The target is an acyl carrier protein from an unclassified *Mesorhizobium*, possibly one domain of a longer chain. Proteins of this family carry growing acyl chains between enzymes during fatty acid and related syntheses. The binder is a nanobody of 126 residues, numbered sequentially along the chain, as is the target.

Target sequence: MSSIERPVSPSGDVDAGRAGPKPAEIKDWITSYIARLLDLKPSTIGRTQTFDEIGLDSMMTIVMTEELGLWLGREIDPTSAYDHPTIERFSTHISTVQSC

Starting binder sequence: QVQLVESGGGLVQPGGSLRLSCAASGSDGIVLNRGWYRQAPGKQRELVAHIGVVGFTSYADSVKGRFTISRDNAKNTVYLQMNSLKPEDTAVYYCNERVLKLLGGSPSSYKLEDSWGQGTQVTVSS

Predicted starting complex, target first:
């Protein structure tokens, strides 16, 4: 892994990093990201659907997780998306894990 | 290995504009983002802007509203439009590309690699 310092938040207005974002903010980010990635309307993305059911393959999930980490200012283990495979569960997990 | 070639730097008066370009060739892996960093003498290199896979952008607070990052996927090029330039924007500007490479054997085994251009000088002076 590169040791390059993380850039600031992609949206610019959201306070990223640490334990700042609430689960709802993380859910909204992930929903918007997936909508853009898959060219879907955000309203069609169920937060209790698995990422696989929404249409993400393994590589897309890794890419999403890395960009989420950039937004949050911390590294995220992409295997945690397999353990918490819905927007609801993944965002809750991310919001409860202390940054390293 | 990727090669990143910056252009568009130069000397400009305060309030002026410049447009930086960074053409990439030979990218190896999944490009997660490209962006611009800058380094003034005696200072640490700092992020200016980046653009990710789905087009999400991020900007340093000091440049928001003045700088715009964009890309042309057909030319494999990112641009930084710099407006309302100030003397404190004087720095060497570096193009950056971050790629994800899978390590063999597992999708959960990967590394991130950053690549850098040689830099282009931007000088804002009256």
């Amino acid at each position: 892994m590169s040791s390059i310092e993380r850039p600031v938040s992609p949206s610019g207005d959201v306070d990223a990093g640490r334990a700042g974002p609430k689960p709802a903010e993380i859910k909204d980010w992930i929903t918007s990201y997936i909508a853009r990635l898959l060219d879907l309307k955000p309203s069609t993305i169920g937060r209790t659907q698995t990422f696989d059911e929404i249409g993400l393959d393994s590589m897309m999930t890794i890419v999403m997780t890395e960009e989420l980490g950039l937004w949050l200012g911390r590294e995220i283990d992409p295997t945690s998306a397999y353990d918490h495979p819905t927007i609801e569960r993944f965002s809750t997990h991310i919001s409860t894990v202390q940054s390293c | 290995q990727v090669q990143l070639v910056e252009s568009g730097g130069g000397l400009v008066q305060p309030g002026g504009s410049l447009r930086l370009s960074c053409a990439a060739s030979g990218s190896d892996g999944i490009v997660l983002n490209r962006g611009w960093y800058r380094q003034a003498p005696g200072k640490q290199r700092e992020l200016v802007a980046h653009i990710g896979v789905v087009g999400f952008t991020s900007y340093a607070d000091s440049v928001k509203g003045r700088f715009t990052i964009s890309r042309d996927n057909a030319k494999n090029t990112v641009y930084l439009q710099m407006n309302s330039l100030k003397p404190e924007d004087t720095a060497v500007y570096y193009c950056n590309e971050r790629v994800l490479k899978l390590l063999g054997g597992s999708p959960s085994s990967y590394k991130l690699e950053d690549s850098w251009g040689q830099g282009t000088q931007v000088t804002v002076s009256s």

The binding site combined helical and loop surface. Its helices offered apolar side chains (Trp29, Leu37, Met59, Ile62, Val63, Leu70), the aromatic Tyr33 and Tyr82, and two neighboring acids, Glu66 and Glu67. Loops near the start of the target, together with Pro78 and Thr79, completed it. In the starting pose the binder's CDR2 lay along Trp29, Tyr33 and Leu37, while CDR1 and CDR3 covered Met59, Ile62, Val63 and Glu66.

Every structure and every verdict below is a prediction model's reading of the interface, not a laboratory measurement. Each step tested one or more substitutions on the incumbent, the best design so far.

## Step 1: S58D + L112A

Two binder positions changed. Ser58, in CDR2, had hydrogen-bonded through its side chain to the backbone of the target's Val8. Leu112, in CDR3, had rested against the target's Glu66. S58D introduced a negative charge, and L112A removed most of a greasy side chain.

The pair was predicted to impair binding, and the incumbent stayed. The model did not settle on a reliable placement, so there were no new contacts to explain the result, and the two substitutions could not be separated.

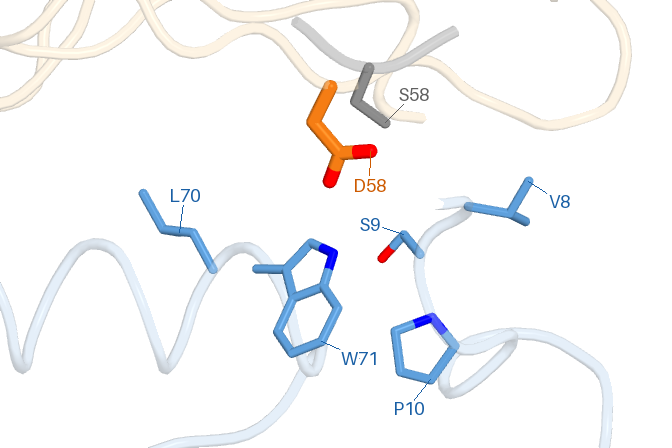
Close-up of S58D, with the old side chain in gray, the new one in orange and the target's Val8, Ser9, Pro10, Leu70 and Trp71 in blue. Each close-up shows one of several predicted models, with close polar atoms joined by dashes; the discussion ignores those that don't recur across predictions.

## Step 2: V54H + L112R

Val54, in the binder's CDR2, had nestled against the target's Tyr33, Arg36 and Leu37, while its backbone hydrogen-bonded to Arg36. V54H replaced it with a larger, more polar ring. L112R put a positive charge where the binder's Leu112 had met the target's Glu66.

Predicted binding was unchanged, so the incumbent was kept. In a shifted pose, His54 touched the target's Leu37 and Val63 but lost Tyr33 and Arg36. Arg112 formed a salt bridge with Glu66 and hydrogen-bonded to the backbone of Ile76. The attraction between opposite charges may have offset what was lost around position 54.

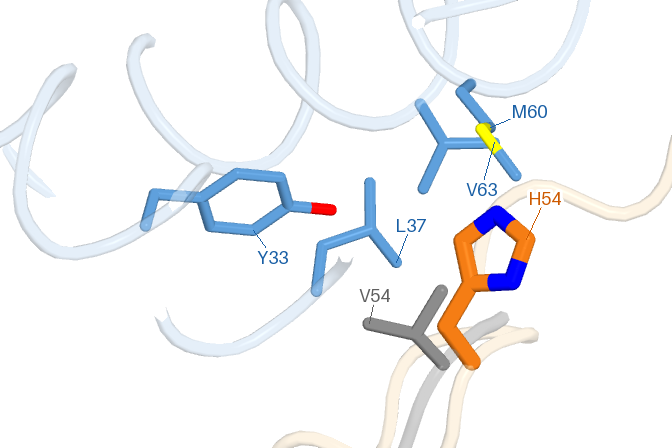
Close-up of V54H, with the old binder laid onto the new pose and the target's Tyr33, Leu37, Met60 and Val63 drawn.

## Step 3: K101V + S108Y

Both substitutions fell in the binder's CDR3, at residues with no steady contact to the target. K101V exchanged a charged side chain for a compact apolar one. S108Y exchanged a small polar side chain for a large aromatic one.

This pair came out far ahead in the prediction and became the new incumbent. The pose shifted, and Tyr108 now lay against the target's Ile62, Pro78 and Thr79. Val101 still made no steady contact. The broad ring of Tyr108 probably helped by covering apolar surface that serine had left open, though K101V was never tested apart from it.

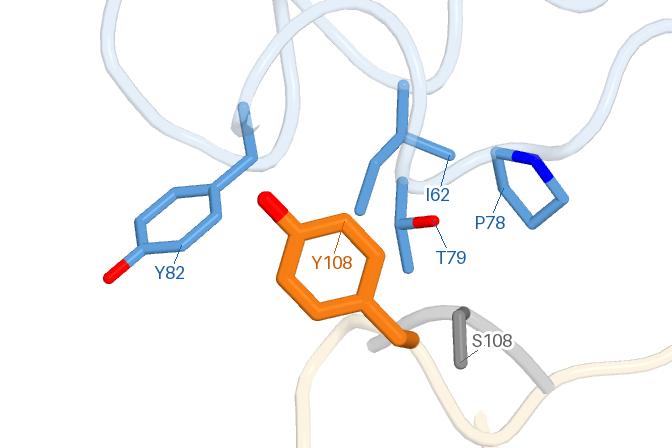
Close-up of S108Y, with the target's Ile62, Pro78, Thr79 and Tyr82 drawn.

## Step 4: I30L + Y108W + L112V

Three binder residues changed together. Ile30, in CDR1, made only light contact with the target's Met59 and Val63. Tyr108 covered Ile62, Pro78 and Thr79, and Leu112 leaned on Glu66. The replacements were all apolar or aromatic: I30L kept the size, Y108W enlarged the ring, and L112V trimmed the side chain.

The trio was expected to reduce affinity, and the incumbent held its place. Yet Leu30 sat more firmly on Met59 and Val63, and Trp108 kept its predecessor's contacts while adding the target's Tyr82. Only Val112 lost ground, grazing Glu66. The contacts do not account for the decline, nor do they show which substitution caused it.

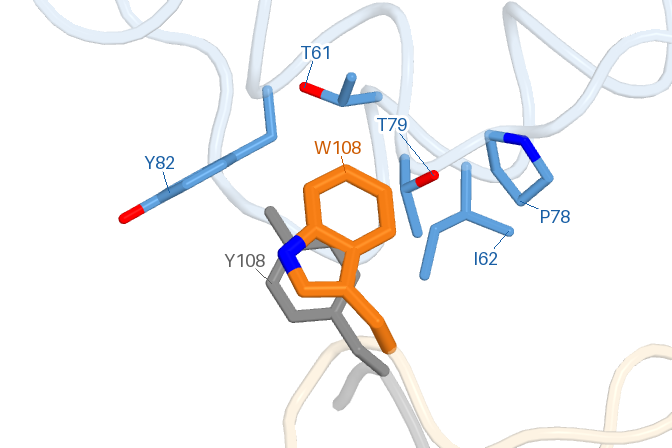
Close-up of Y108W, with the target's Thr61, Ile62, Pro78, Thr79 and Tyr82 drawn.

## Step 5: V53R + F56V + P107F

In the incumbent's CDR2, Val53 touched the target's Glu67 and hydrogen-bonded to it through its backbone. Phe56 reached Val8, Trp29, Ser32, Tyr33 and Arg36. Pro107, in CDR3, lightly brushed Ile62 and Met59. V53R added positive charge, F56V cut back an aromatic side chain, and P107F added one.

Predicted binding was greatly reduced, and none of the three was carried forward. No dependable pose emerged, so the contacts offer no reason, and the blame cannot be divided.

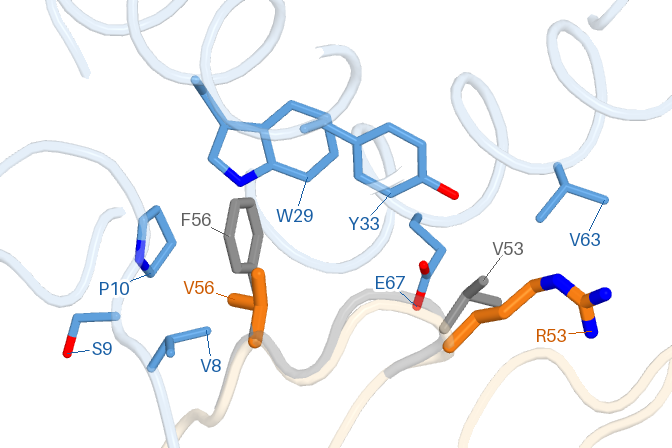
Close-up of F56V and V53R, with the variant laid onto the earlier design's pose and the target's Val8, Ser9, Pro10, Trp29, Tyr33, Val63 and Glu67 drawn.

## Step 6: F56W

This single substitution enlarged the aromatic side chain at binder position 56, where Phe56 still contacted the target's Val8, Trp29, Ser32, Tyr33 and Arg36.

Tryptophan was predicted to bind worse, and phenylalanine remained in the incumbent. The pose shifted; Trp56 held on to Trp29, Ser32 and Tyr33 but gave up Val8 and Arg36. The likely reason is size: the bulkier side chain may have been harder to accommodate.

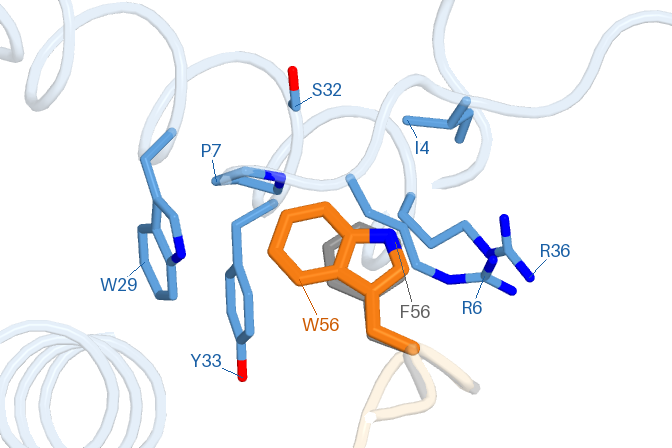
Close-up of F56W, with the old binder laid onto the new pose and the target's Ile4, Arg6, Pro7, Trp29, Ser32, Tyr33 and Arg36 drawn.

## Step 7: L32V + N33R

Two neighbors in the binder's CDR1 changed. Leu32 rested on the target's Val63, and Asn33 lightly touched Glu67 and Leu70. L32V shortened an apolar side chain, while N33R introduced a long, positively charged one.

The double substitution fell far behind in the prediction, leaving the incumbent in place. Val32 kept its contact with Val63, and Arg33 lay against Leu70. Elsewhere, the binder's Tyr108 turned to the target's Tyr82 and lost Ile62 and Pro78. That lost apolar contact may have contributed, but the two substitutions were not separated.

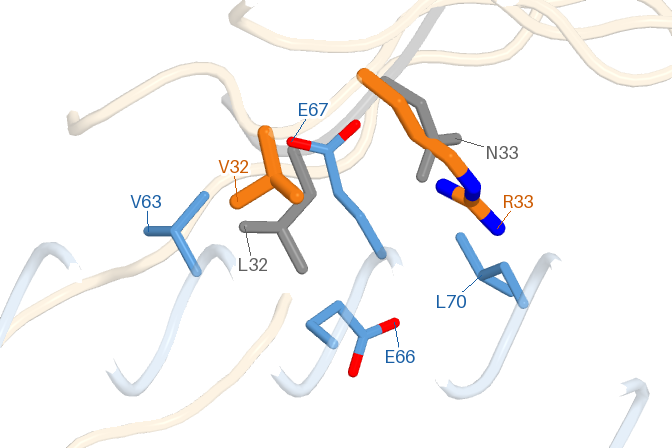
Close-up of L32V and N33R, with the target's Val63, Glu66, Glu67 and Leu70 drawn.

## Step 8: Y110R

Tyr110, in the binder's CDR3, did two jobs: it covered the target's Ile62, Glu66 and Pro78, and it hydrogen-bonded to Glu66. Y110R gave up the aromatic ring for a positive charge facing that acid.

The substitution was predicted to impair binding, and the incumbent kept its tyrosine. Arg110 did form a salt bridge with Glu66 and stayed on Pro78, but it lost Ile62. The pose also shifted, costing the binder's Leu112 its contact with Glu66 and His50 its contact with the target's Leu70. Charge attraction probably did not make up for the lost ring and the contacts around it.

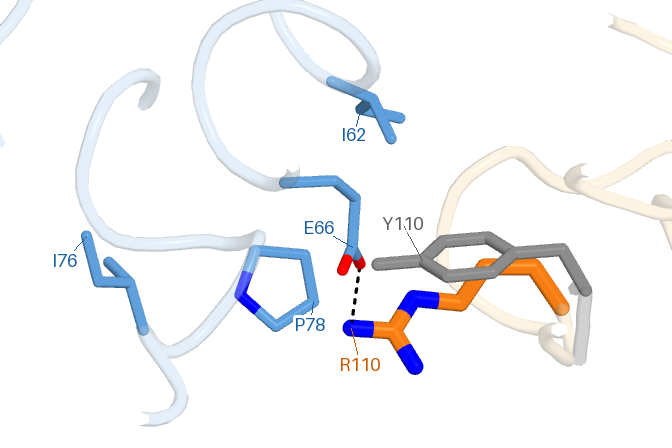
Close-up of Y110R, with the target's Ile62, Glu66, Ile76 and Pro78 drawn.

## Step 9: L32Y

Leu32, in the binder's CDR1, was tested alone. Its apolar side chain sat on the target's Val63, and L32Y made it larger, aromatic and somewhat polar.

The prediction saw no real difference, so leucine stayed in the incumbent. The pose moved, and Tyr32 contacted Glu66 and Leu70 instead of Val63. The binder's Asn33 and Arg98 also came to rest on Leu70, and the backbone of Tyr110 paired with that of the target's Ser3. These gains may have balanced the loss of Val63.

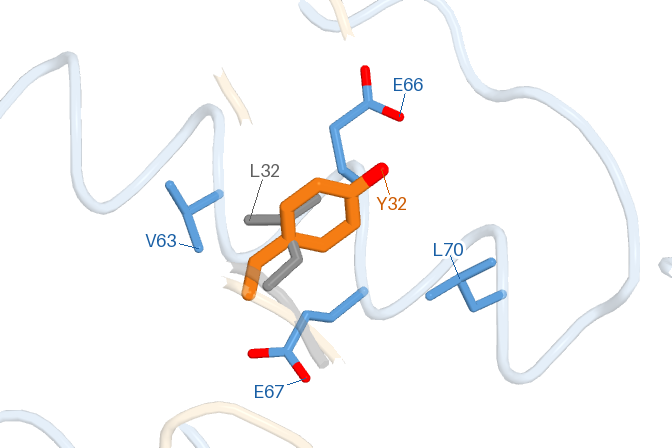
Close-up of L32Y, with the old binder laid onto the new pose and the target's Val63, Glu66, Glu67 and Leu70 drawn.

## Step 10: V53A + L102D

The binder's Val53 touched the target's Glu67 and hydrogen-bonded to it through its backbone. Leu102, in CDR3, covered the target's Met59. V53A shortened the first side chain, and L102D replaced the second with an acid.

Together they were expected to reduce affinity greatly, and neither was adopted. Ala53 kept the backbone hydrogen bond but not the side-chain contact. Asp102 still met Met59, while the binder's Tyr110 lost both its contact and its hydrogen bond with Glu66. A charged acid is a poor partner for greasy Met59, which may be part of the reason, although the pair leaves each share unknown.

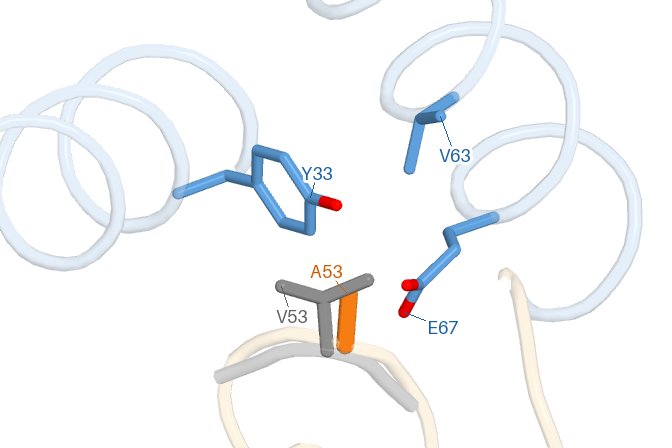
Close-up of V53A, with the old binder laid onto the new pose and the target's Tyr33, Val63 and Glu67 drawn.

## Step 11: V54H

Histidine returned to binder position 54, this time alone and on the newer incumbent. Val54 still fitted against the target's Tyr33, Arg36 and Leu37, with its backbone hydrogen-bonded to Arg36.

On its own, V54H was predicted to bind far worse, and valine was retained. No trustworthy pose was found, so any new contacts remain unknown. Histidine's greater size and polarity may suit this apolar spot poorly. In Step 2 it had cost nothing overall, but there it came with L112R and on a different background.

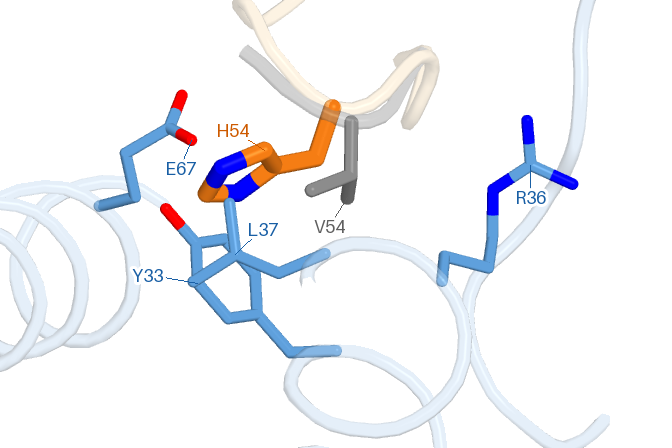
Close-up of V54H, with the variant laid onto the earlier design's pose and the target's Tyr33, Arg36, Leu37 and Glu67 drawn.

## Step 12: F56Y + S58N

Phe56 of the binder still spanned the target's Val8, Trp29, Ser32, Tyr33 and Arg36, whereas Ser58 no longer had a steady partner. F56Y added a hydroxyl group to the ring, and S58N introduced a larger polar side chain.

The pair came out far behind in the prediction, and the incumbent was unchanged. In a shifted pose, Tyr56 lost Val8 but kept the other four contacts and hydrogen-bonded to the backbone of Tyr33. Asn58 only skimmed the target's Leu70 and Trp71. These contacts do not explain so large a drop, and the substitutions were not isolated.

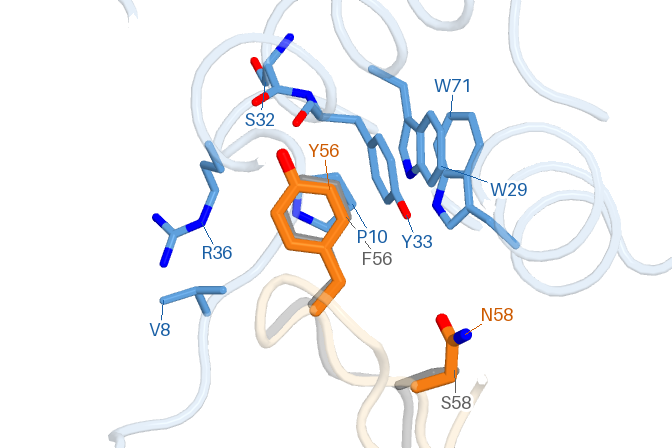
Close-up of F56Y and S58N, with the target's Val8, Pro10, Trp29, Ser32, Tyr33, Arg36 and Trp71 drawn.

## Step 13: F56L

Position 56 was tested alone again. F56L replaced the aromatic ring, which reached the target's Val8, Trp29, Ser32, Tyr33 and Arg36, with a smaller but still greasy side chain.

Leucine was predicted to improve binding and entered the incumbent. It kept Trp29, Tyr33 and Arg36 while losing Val8 and Ser32. As the pose shifted, the binder's Asn33 hydrogen-bonded to Glu67 and rested on Leu70, and Tyr110 gained the target's Ile4. A smaller apolar side chain may have fitted here with less crowding, allowing those contacts to form.

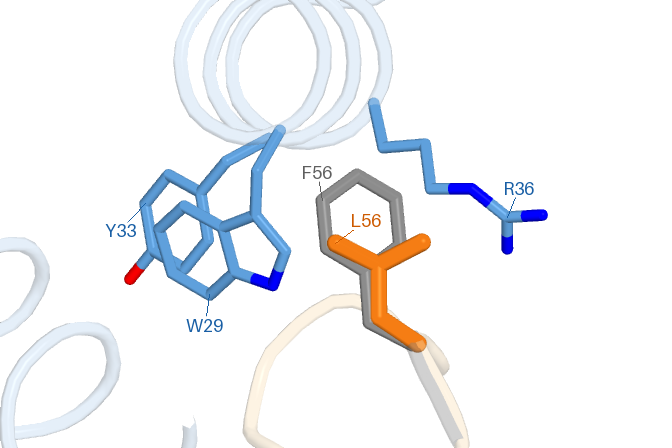
Close-up of F56L, with the old binder laid onto the new pose and the target's Trp29, Tyr33 and Arg36 drawn.

## Step 14: N33A + V53S + L112V

The binder's Asn33 now hydrogen-bonded to the target's Glu67 and touched Leu70. Val53 contacted Glu67 and hydrogen-bonded to it through its backbone. Leu112 paired backbone to backbone with Glu5 and covered Arg6, Pro7 and Glu66. N33A removed a polar group, V53S added one, and L112V trimmed an apolar side chain.

The combination was expected to enhance affinity and became the new incumbent. Ser53 kept the backbone bond and added a second hydrogen bond to Glu67, while Ala33 only grazed Leu70. Val112 kept everything except Glu66, and the binder's Leu32 gained both Glu66 and Glu67. A small polar side chain facing an acid is a sensible match, but the three substitutions share the credit.

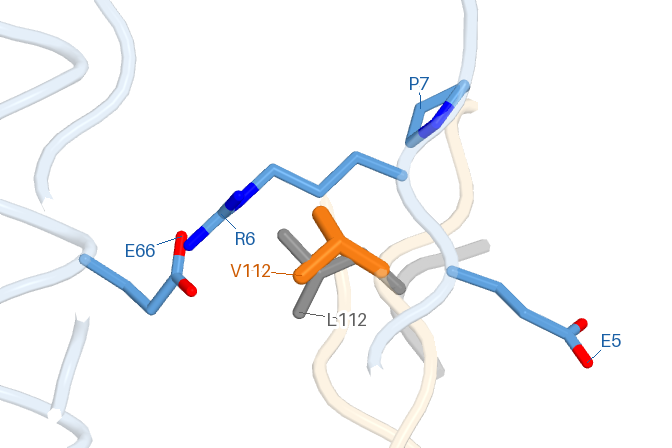
Close-up of L112V, with the target's Glu5, Arg6, Pro7 and Glu66 drawn.

## Step 15: Y108M + S109T + Y110K

Three consecutive residues in the binder's CDR3 changed. Tyr108 covered the target's Ile62, Pro78 and Thr79, and Ser109 grazed Ser3. Tyr110 contacted Ile4, Ile62, Glu66 and Pro78, hydrogen-bonded to Glu66 and paired with the backbone of Glu5. Y108M and Y110K removed both aromatic rings, the latter adding positive charge, while S109T was a modest enlargement.

Predicted binding was much reduced, and the incumbent stood. Met108 made only slight contact with Ile62 and Tyr82, and Thr109 had no steady partner. Lys110 formed a salt bridge with Glu66 but lost Ile4, Pro78 and the pairing with Glu5. Losing two rings' worth of contact probably outweighed the new charge pair, though the individual effects remain unresolved.

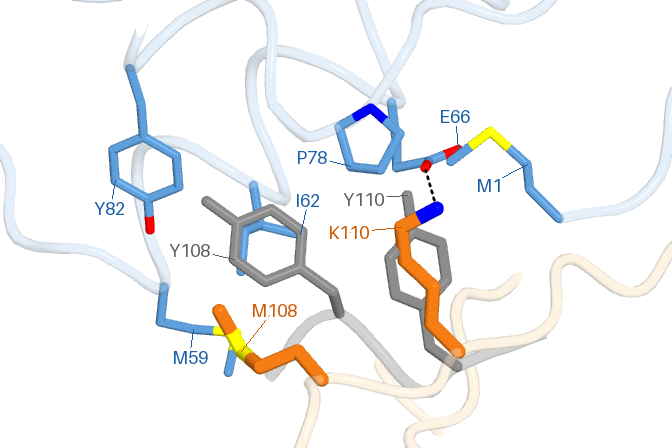
Close-up of Y110K and Y108M, with the old binder laid onto the new pose and the target's Met1, Met59, Ile62, Glu66, Pro78 and Tyr82 drawn.

## Step 16: S53N + L56E

Ser53 of the binder held the target's Glu67 through two hydrogen bonds, one from its backbone. Leu56 covered Trp29, Ser32, Tyr33 and Arg36. S53N kept a polar side chain but enlarged it; L56E replaced a greasy one with an acid.

The two were predicted to impair binding severely, and the incumbent was retained. Asn53 touched Val63 and Glu67 and preserved the backbone bond, but not the other. Glu56 kept only Tyr33 and brought its negative charge close to that of Glu67. Repulsion between like charges, along with lost apolar contact, is a plausible cause, though S53N may also have contributed.

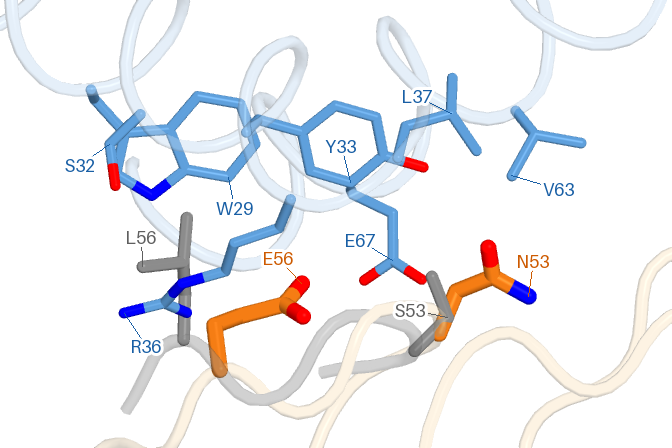
Close-up of L56E and S53N, with the target's Trp29, Ser32, Tyr33, Arg36, Leu37, Val63 and Glu67 drawn.

## Step 17: V112N

Val112, in the binder's CDR3, paired backbone to backbone with the target's Glu5 and rested on Arg6 and Pro7. V112N exchanged its apolar side chain for a polar one of moderate size.

Predicted binding was essentially unchanged, and the incumbent kept valine. The pose shifted: Asn112 hydrogen-bonded to Glu66 but lost the pairing with Glu5 and the contacts with Arg6 and Pro7. The new hydrogen bond may have compensated for those losses.

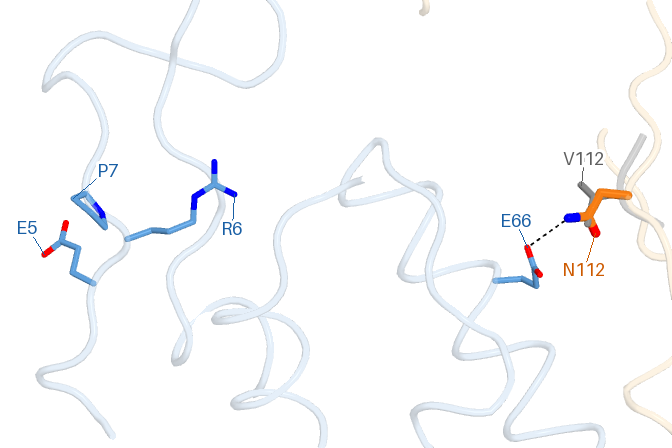
Close-up of V112N, with the target's Glu5, Arg6, Pro7 and Glu66 drawn.

## The final design

The best design overall was the one from Step 14. It carried N33A, V53S, F56L, K101V, S108Y and L112V, and was predicted to bind far better than the starting binder, with a confident pose.

Final binder sequence: QVQLVESGGGLVQPGGSLRLSCAASGSDGIVLARGWYRQAPGKQRELVAHIGSVGLTSYADSVKGRFTISRDNAKNTVYLQMNSLKPEDTAVYYCNERVLVLLGGSPYSYKVEDSWGQGTQVTVSS

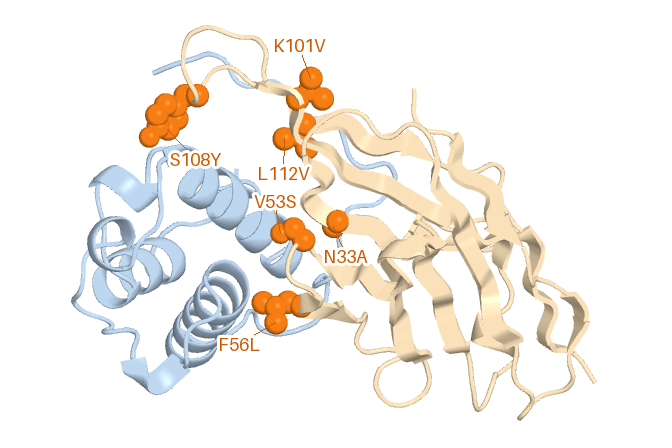
The whole final complex, with the target in pale blue, the binder in pale orange and the side chains that differ from the start shown as orange spheres.

## What this target wants from a binder

The predictions favored apolar side chains of the right size in CDR2. At position 56, leucine beat phenylalanine and tryptophan fell behind, each tested alone, against the target's Trp29, Tyr33 and Arg36. Valine suited position 54, beside Tyr33 and Leu37; histidine alone was a large setback. Position 53 held Glu67 through its backbone, and serine added a second hydrogen bond, though its benefit was never isolated.

In CDR3, the predictions favored tyrosine at positions 108 and 110, covering Ile62 and Pro78. Arginine at 110 fell behind even with a salt bridge to Glu66, so a positive charge there was no substitute for the ring. The case for Tyr108 is strong but rests on combined substitutions. Position 112 was more tolerant: asparagine matched valine.

In CDR1, leucine and tyrosine scored alike at position 32, while alanine at 33 was accepted as part of a successful trio. Apolar residues at 30 and 102 faced Met59.

The predictions advised against oversized side chains at 56 and, more tentatively, against acids near Glu67 or Met59, since those were tested only in pairs. Whether any of these designs binds in reality remains unknown.